# Swapping residues in a minibinder against Invasion associated locus B

The target is Invasion associated locus B, from Hyphomicrobiales.

Target sequence: MQEPTTLSETYEAWTVQSVKAGEGARRMCRMSQELIQPETRQRVLLFAITKGEQEGPNATLVMPFGLLLSEGFRIEIAGQEILRGAYRTCLPDGCVAEIDLADAALEALESAAAASVLMTANNGQPVRADISLRGFKPAYRRLTELAAG

Starting binder: SYKAILRAIRNIMLLAFFKLADILERRQREERGEDEPPERFVFNKEDSEILTRLAQFMEDFMERLEREMKRRAQ

Every structure and outcome here is a computed prediction, with nothing measured in a lab.

## L15R/V42Y

Would L15R/V42Y make the binder hold the target any differently from the starting design?

Prediction: Yes, more weakly. In the binder's first helix, L15 rests against target T60, V62 and V96. Arginine gains a salt bridge to target E98 but loses V62, suggesting that this largely nonpolar patch prefers leucine. Loop residue 42 touches target P4 either way. The starting sequence remains the working design.

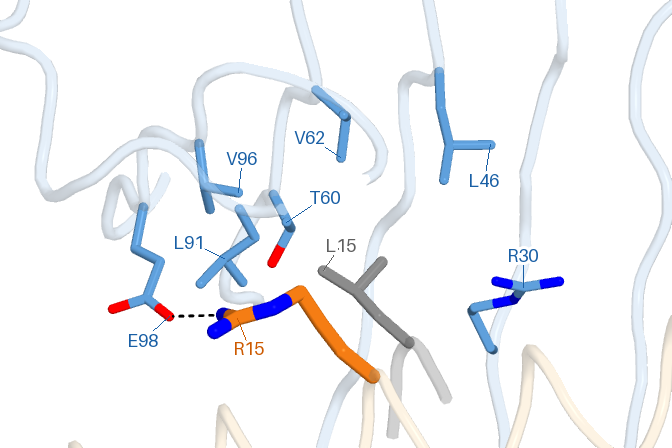
L15R near target T60, V62, V96 and E98, with the old side chain gray, the new one orange and target residues blue. Throughout, dashed lines are the polar contacts of just the one model drawn; the text goes by what most predictions agree on, which may be fewer bonds.

## A8S/I12R/R32E/T52S

How does A8S/I12R/R32E/T52S affect recognition of the target?

Prediction: Recognition improves. In the second helix, T52 leans on target A21, whereas serine hydrogen-bonds to the backbone of target K20 and G22. Binder S8 adds hydrogen bonds to target R88 and E98. These bonds may outweigh placing R12 near the like-charged target R88. Position 32 makes no lasting contact. All four swaps enter the working design.

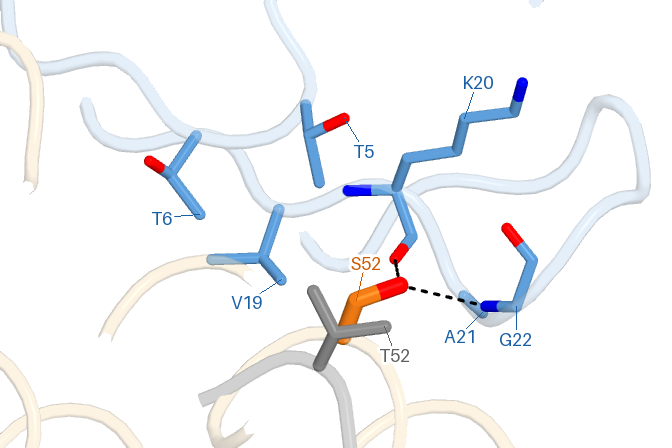
T52S beside target K20, A21 and G22.

## Q56G/E63N

Does the Q56G/E63N candidate bind better or worse than the working design?

Prediction: Neither, it is about the same. Glycine gives up most of Q56's contact with target A21 and G22, and N63 loses the salt bridge to target R26. These second-helix contacts appear dispensable. Neither swap is kept.

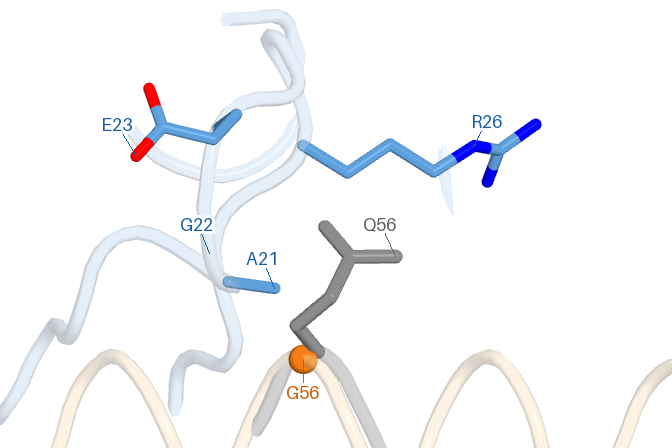
Q56G beside target A21 and G22.

## F17Q/S52G

Does F17Q/S52G reduce affinity for the target?

Prediction: Yes, expected affinity falls sharply. Polar glutamine only grazes target V19 and M28, which F17 covers, and glycine loses S52's hydrogen bonds. Binder S48 also lets go of target T6. Loosening both helices at once plausibly explains the drop, and the candidate is set aside.

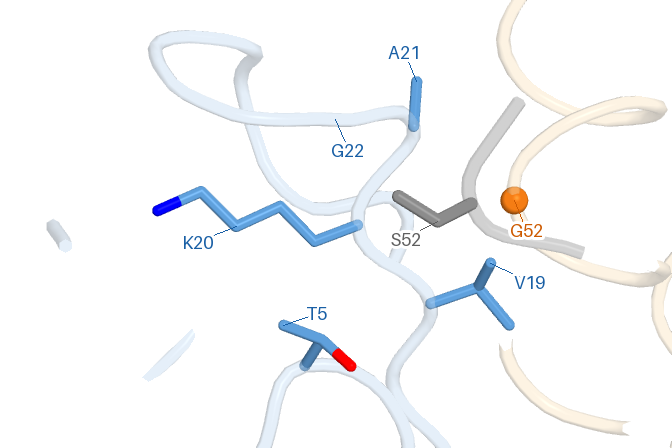
S52G near target V19, K20, A21 and G22.

## D22Q/S52T

Would D22Q/S52T change how tightly the binder holds on?

Prediction: Yes, it binds more weakly. In the first helix, D22 hydrogen-bonds to target Q17 and pairs with target R30; neutral glutamine bonds to target E34 instead. Threonine trades serine's backbone bonds for contact with target T5. Either change could be responsible, and neither is kept.

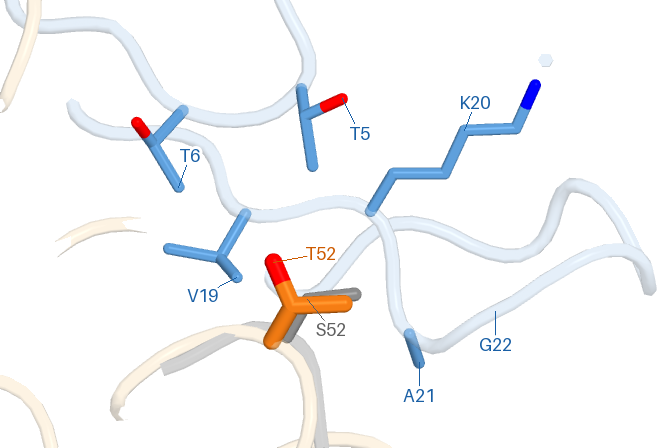
S52T near target T5, K20 and G22.

## E39K/E59M

What does E39K/E59M do to recognition?

Prediction: Recognition improves. In the second helix, M59 gives up glutamate's salt bridge to target R26 but still lies against target R26 and M28, whose nonpolar portions may suit methionine better. Loop residue 39 keeps its backbone bond to target T10 despite the charge reversal. Both swaps carry forward, their separate effects unknown.

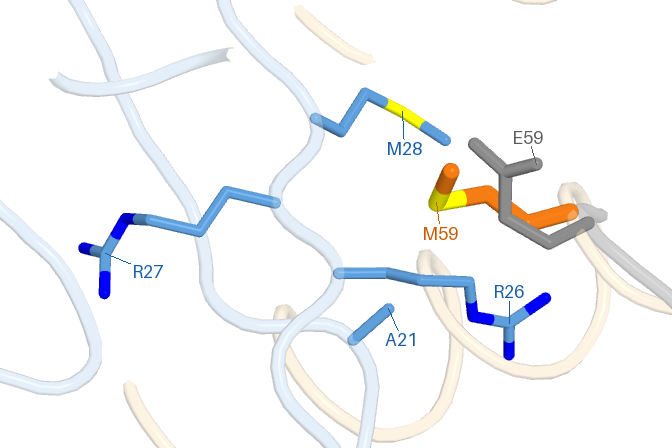
E59M beside target R26 and M28.

## N11E/R12Q/F18Y/L51N

If I order N11E/R12Q/F18Y/L51N, should I expect better or worse binding?

Prediction: Far worse, and the binder cannot be placed reliably. In the working design, N11 hydrogen-bonds to target N58 and E98, R12 touches target L91, F18 nestles against target Q17 and M28 through R30, and L51 meets target T6 and V19. Glutamate might repel target E98, while added polarity at 18 and 51 might spoil packing. Nothing carries forward.

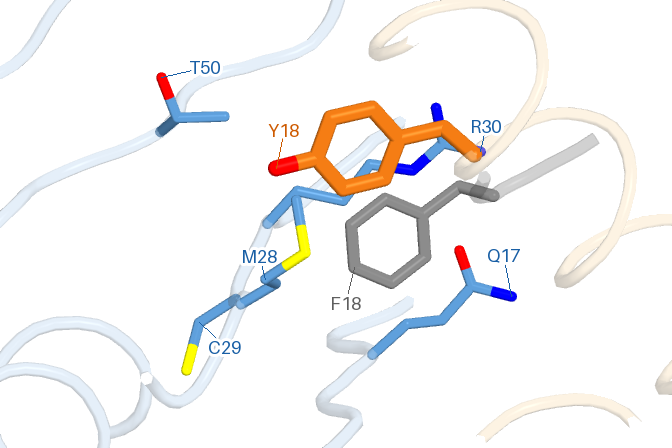
F18Y among target Q17, M28, C29 and R30.

## Q56K/E63D

Does Q56K/E63D lower affinity?

Prediction: No, modelled affinity seems steady. Lysine lies against target A21 and G22 as glutamine does, and the shorter aspartate preserves the salt bridge to target R26. The working design stays as it is.

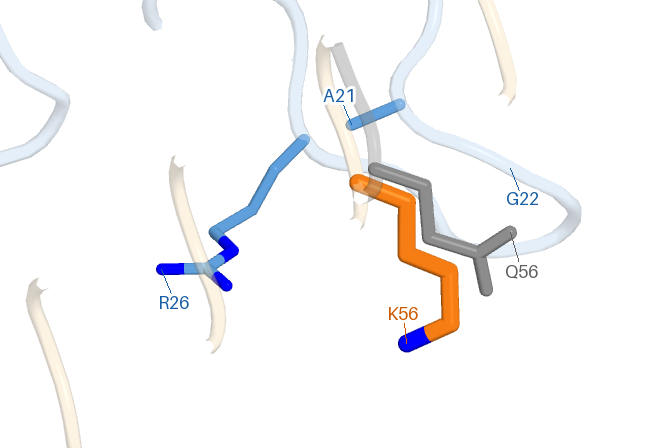
Q56K near target A21, G22 and R26.

## S8P/S48A

Would S8P/S48A bind any differently from the working design?

Prediction: No, essentially no differently. Proline rests on target R88, which binder S8 only brushes in this comparison. In the second helix, alanine loses S48's hydrogen bond to target T6. Neither hydroxyl seems essential, and the swaps are not adopted.

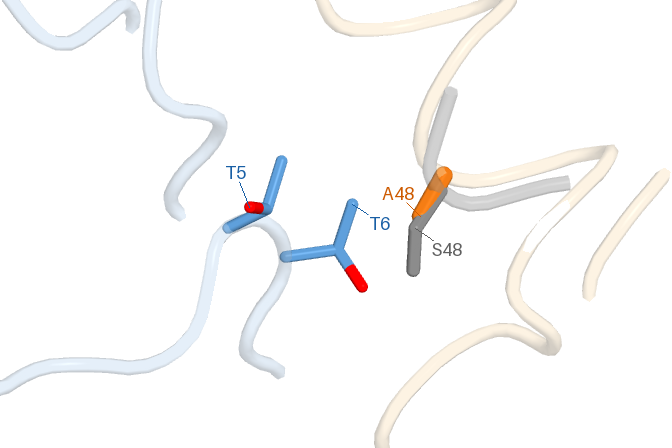
S48A beside target T5 and T6.

## F17L/F43L

Could you explain the effect of F17L/F43L on recognition?

Prediction: Recognition improves. L17 retains phenylalanine's contacts with target V19 and M28, and loop residue L43 retains those with target T6. Binder F18 and A55 now also reach target V19, and R40 reaches target L7, though F41 loses its packing against target S8. The smaller leucines may let the binder settle closer. Both join the working design.

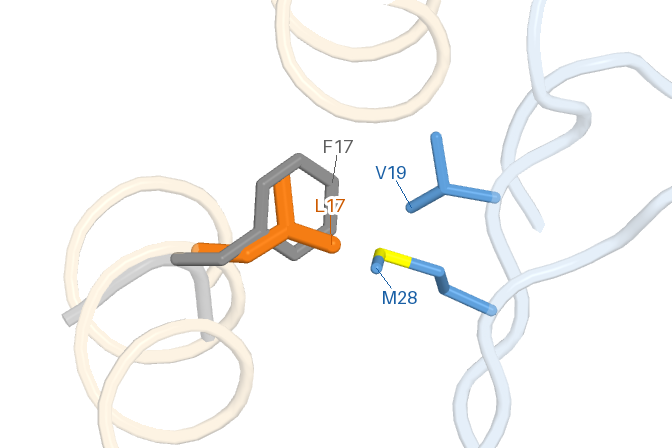
F17L against target V19 and M28.

## S8P/I23Q/E32R/S48D

Is S8P/I23Q/E32R/S48D a better or worse binder than the working design?

Prediction: Much worse. Proline replaces hydrogen bonds to target R88 and E98 with packing on R88, though an earlier candidate tolerates it. Positions 23 and 32 make no lasting contact. D48 still bonds to target T6, but binder L43 loses its backbone bond there, so aspartate may disturb the neighboring loop. The candidate is dropped.

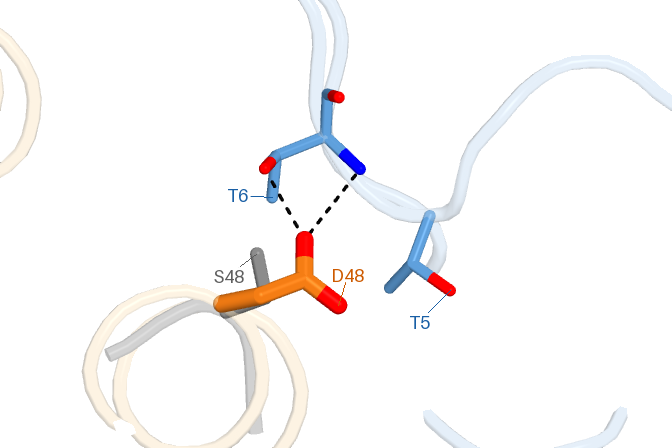
S48D beside target T5 and T6.

## S8R/S48H

Does S8R/S48H cost the binder affinity?

Prediction: Yes, expected affinity decreases. R8 loses serine's hydrogen bonds and brings a positive charge beside target R88. H48 bonds to target T6, while binder L43 loses its hold on that residue. Repulsion and crowding are both plausible causes, and neither swap is kept.

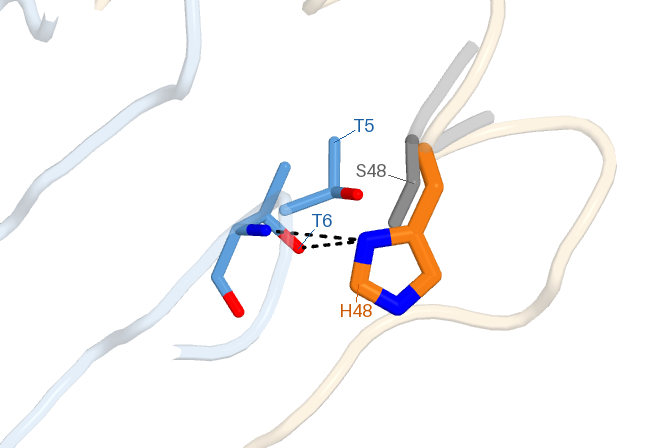
S48H next to target T5 and T6.

## R12L/L14E

Would R12L/L14E alter binding strength?

Prediction: No, it is essentially unchanged. L12 has little of arginine's contact with target L91. E14 keeps leucine's packing against target M28 and T50 and adds a hydrogen bond to T50, perhaps offsetting the cost of placing a charge there. The working design stands.

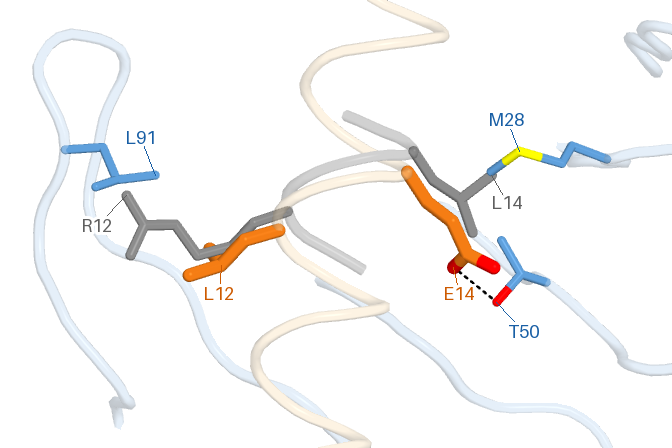
L14E and R12L with target M28, T50 and L91.

## R12L/D22S

How does recognition respond to R12L/D22S?

Prediction: It looks essentially the same. L12 again only skims target L91. Serine loses D22's salt bridge to target R30 but preserves the hydrogen bond to target Q17, suggesting that the bridge is expendable. Neither swap carries forward.

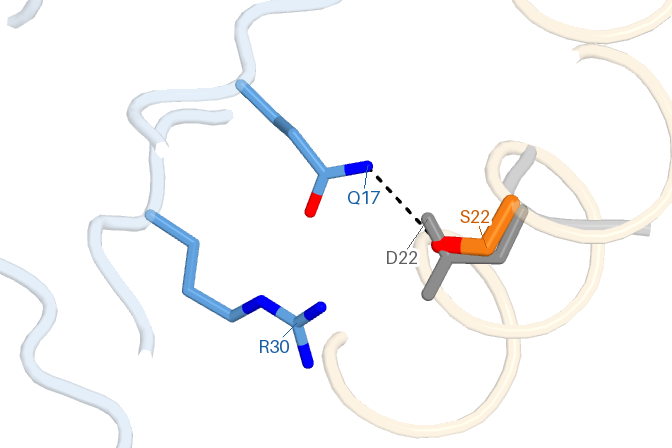
D22S beside target Q17 and R30.

## L17D/R40G/S52Q/M58V

Should I expect better or worse binding from L17D/R40G/S52Q/M58V?

Prediction: Far worse. D17 puts a charge on a nonpolar patch and loses target V19. G40 gives up the salt bridge to target E9, Q52 replaces serine's hydrogen bonds with packing on target T5 and K20, and the shorter V58 no longer reaches target M28. Any of these could contribute, and all are discarded.

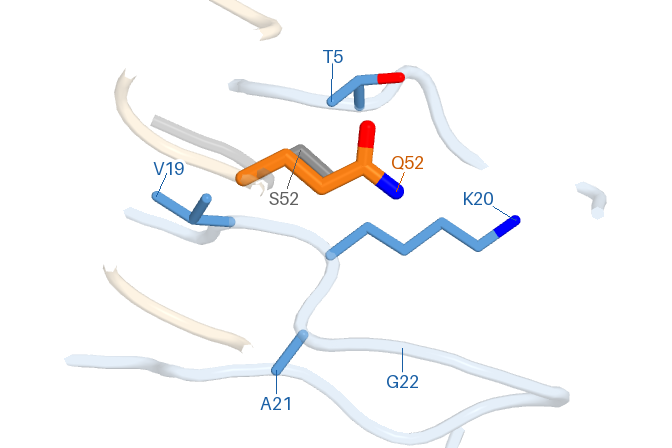
S52Q near target T5, K20 and G22.

## D22A/L51R

Does D22A/L51R weaken affinity?

Prediction: Yes, computed affinity drops steeply. Alanine loses D22's links to target Q17 and R30. R51 touches target T6 and V19 as leucine does, but binder L17 and F18 lose V19, so the long, charged side chain may disrupt their shared packing. The working design is unchanged.

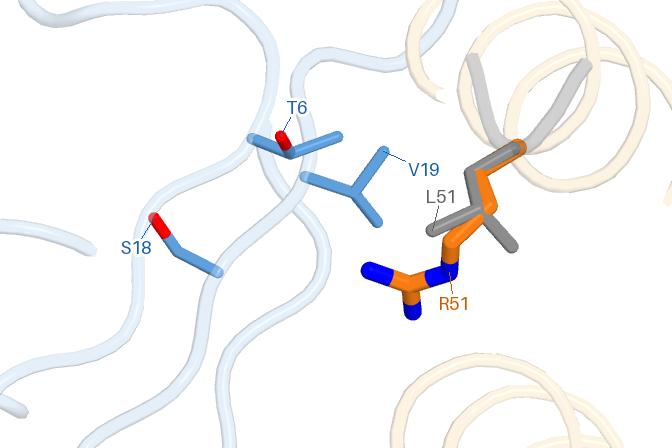
L51R near target T6, S18 and V19.

## R10K/R12P/F18K/S52V

Would R10K/R12P/F18K/S52V bind the target any differently?

Prediction: Yes, far more weakly, with no dependable bound arrangement to explain why. The swaps put at risk R10's salt bridge to target E55, R12's contact with target L91, F18's broad packing and S52's hydrogen bonds. Proline could also distort the first helix. None is kept.

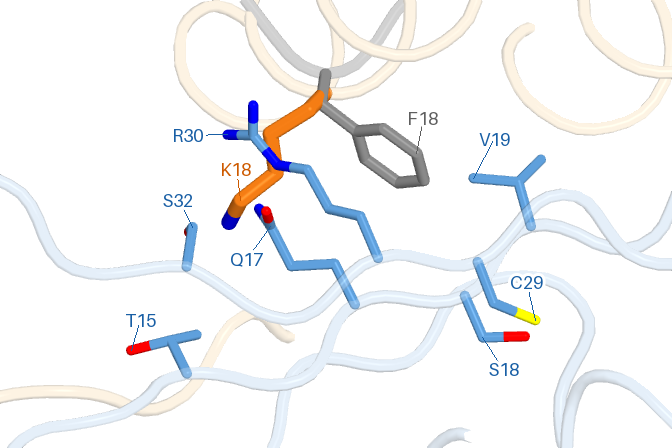
F18K, laid onto the earlier design's pose, near target Q17, V19, C29 and R30.

## The overall best design

The best design carries A8S/I12R/F17L/R32E/E39K/F43L/T52S/E59M. Its interface is confidently modelled, and it is predicted to bind far better than the start.

Final binder: SYKAILRSIRNRMLLALFKLADILERRQREEEGEDEPPKRFVLNKEDSEILSRLAQFMMDFMERLEREMKRRAQ

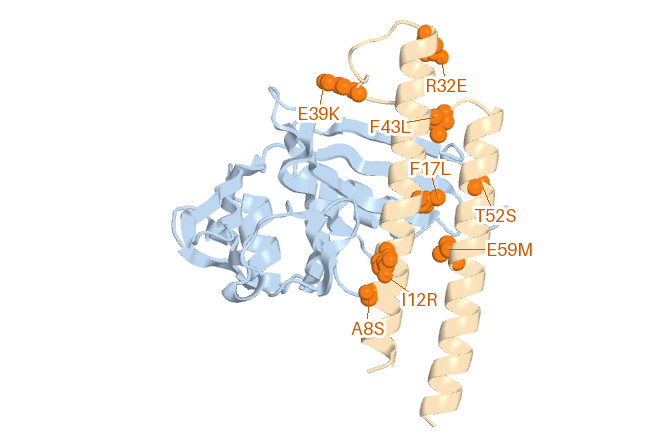
The final complex, with the target pale blue, the binder pale orange and side chains that differ from the start as orange spheres.

## What does this target want from a binder?

Because every candidate combines swaps, preferences at single positions are inferences. The predictions favor nonpolar side chains around target V19 and M28, supplied by binder L17, F18, L51, A55, M58 and M59, with L15 on target T60 and V62. They also favor serine at binder position 52 for bonding to the target backbone, and a short partner for target Q17, aspartate or serine, at 22. The binder's loop at 39 to 43 uses its backbone to bond to target T6, S8 and T10, and seems best served by a small, uncharged residue at nearby 48.

Binder positions 12, 14, 56 and 63 tolerate some change. The predictions disfavor candidates with charged or more polar residues at 15, 17, 18 or 51, any tested replacement of S52, glutamine or alanine at 22, aspartate or histidine at 48, or arginine at 8 beside target R88.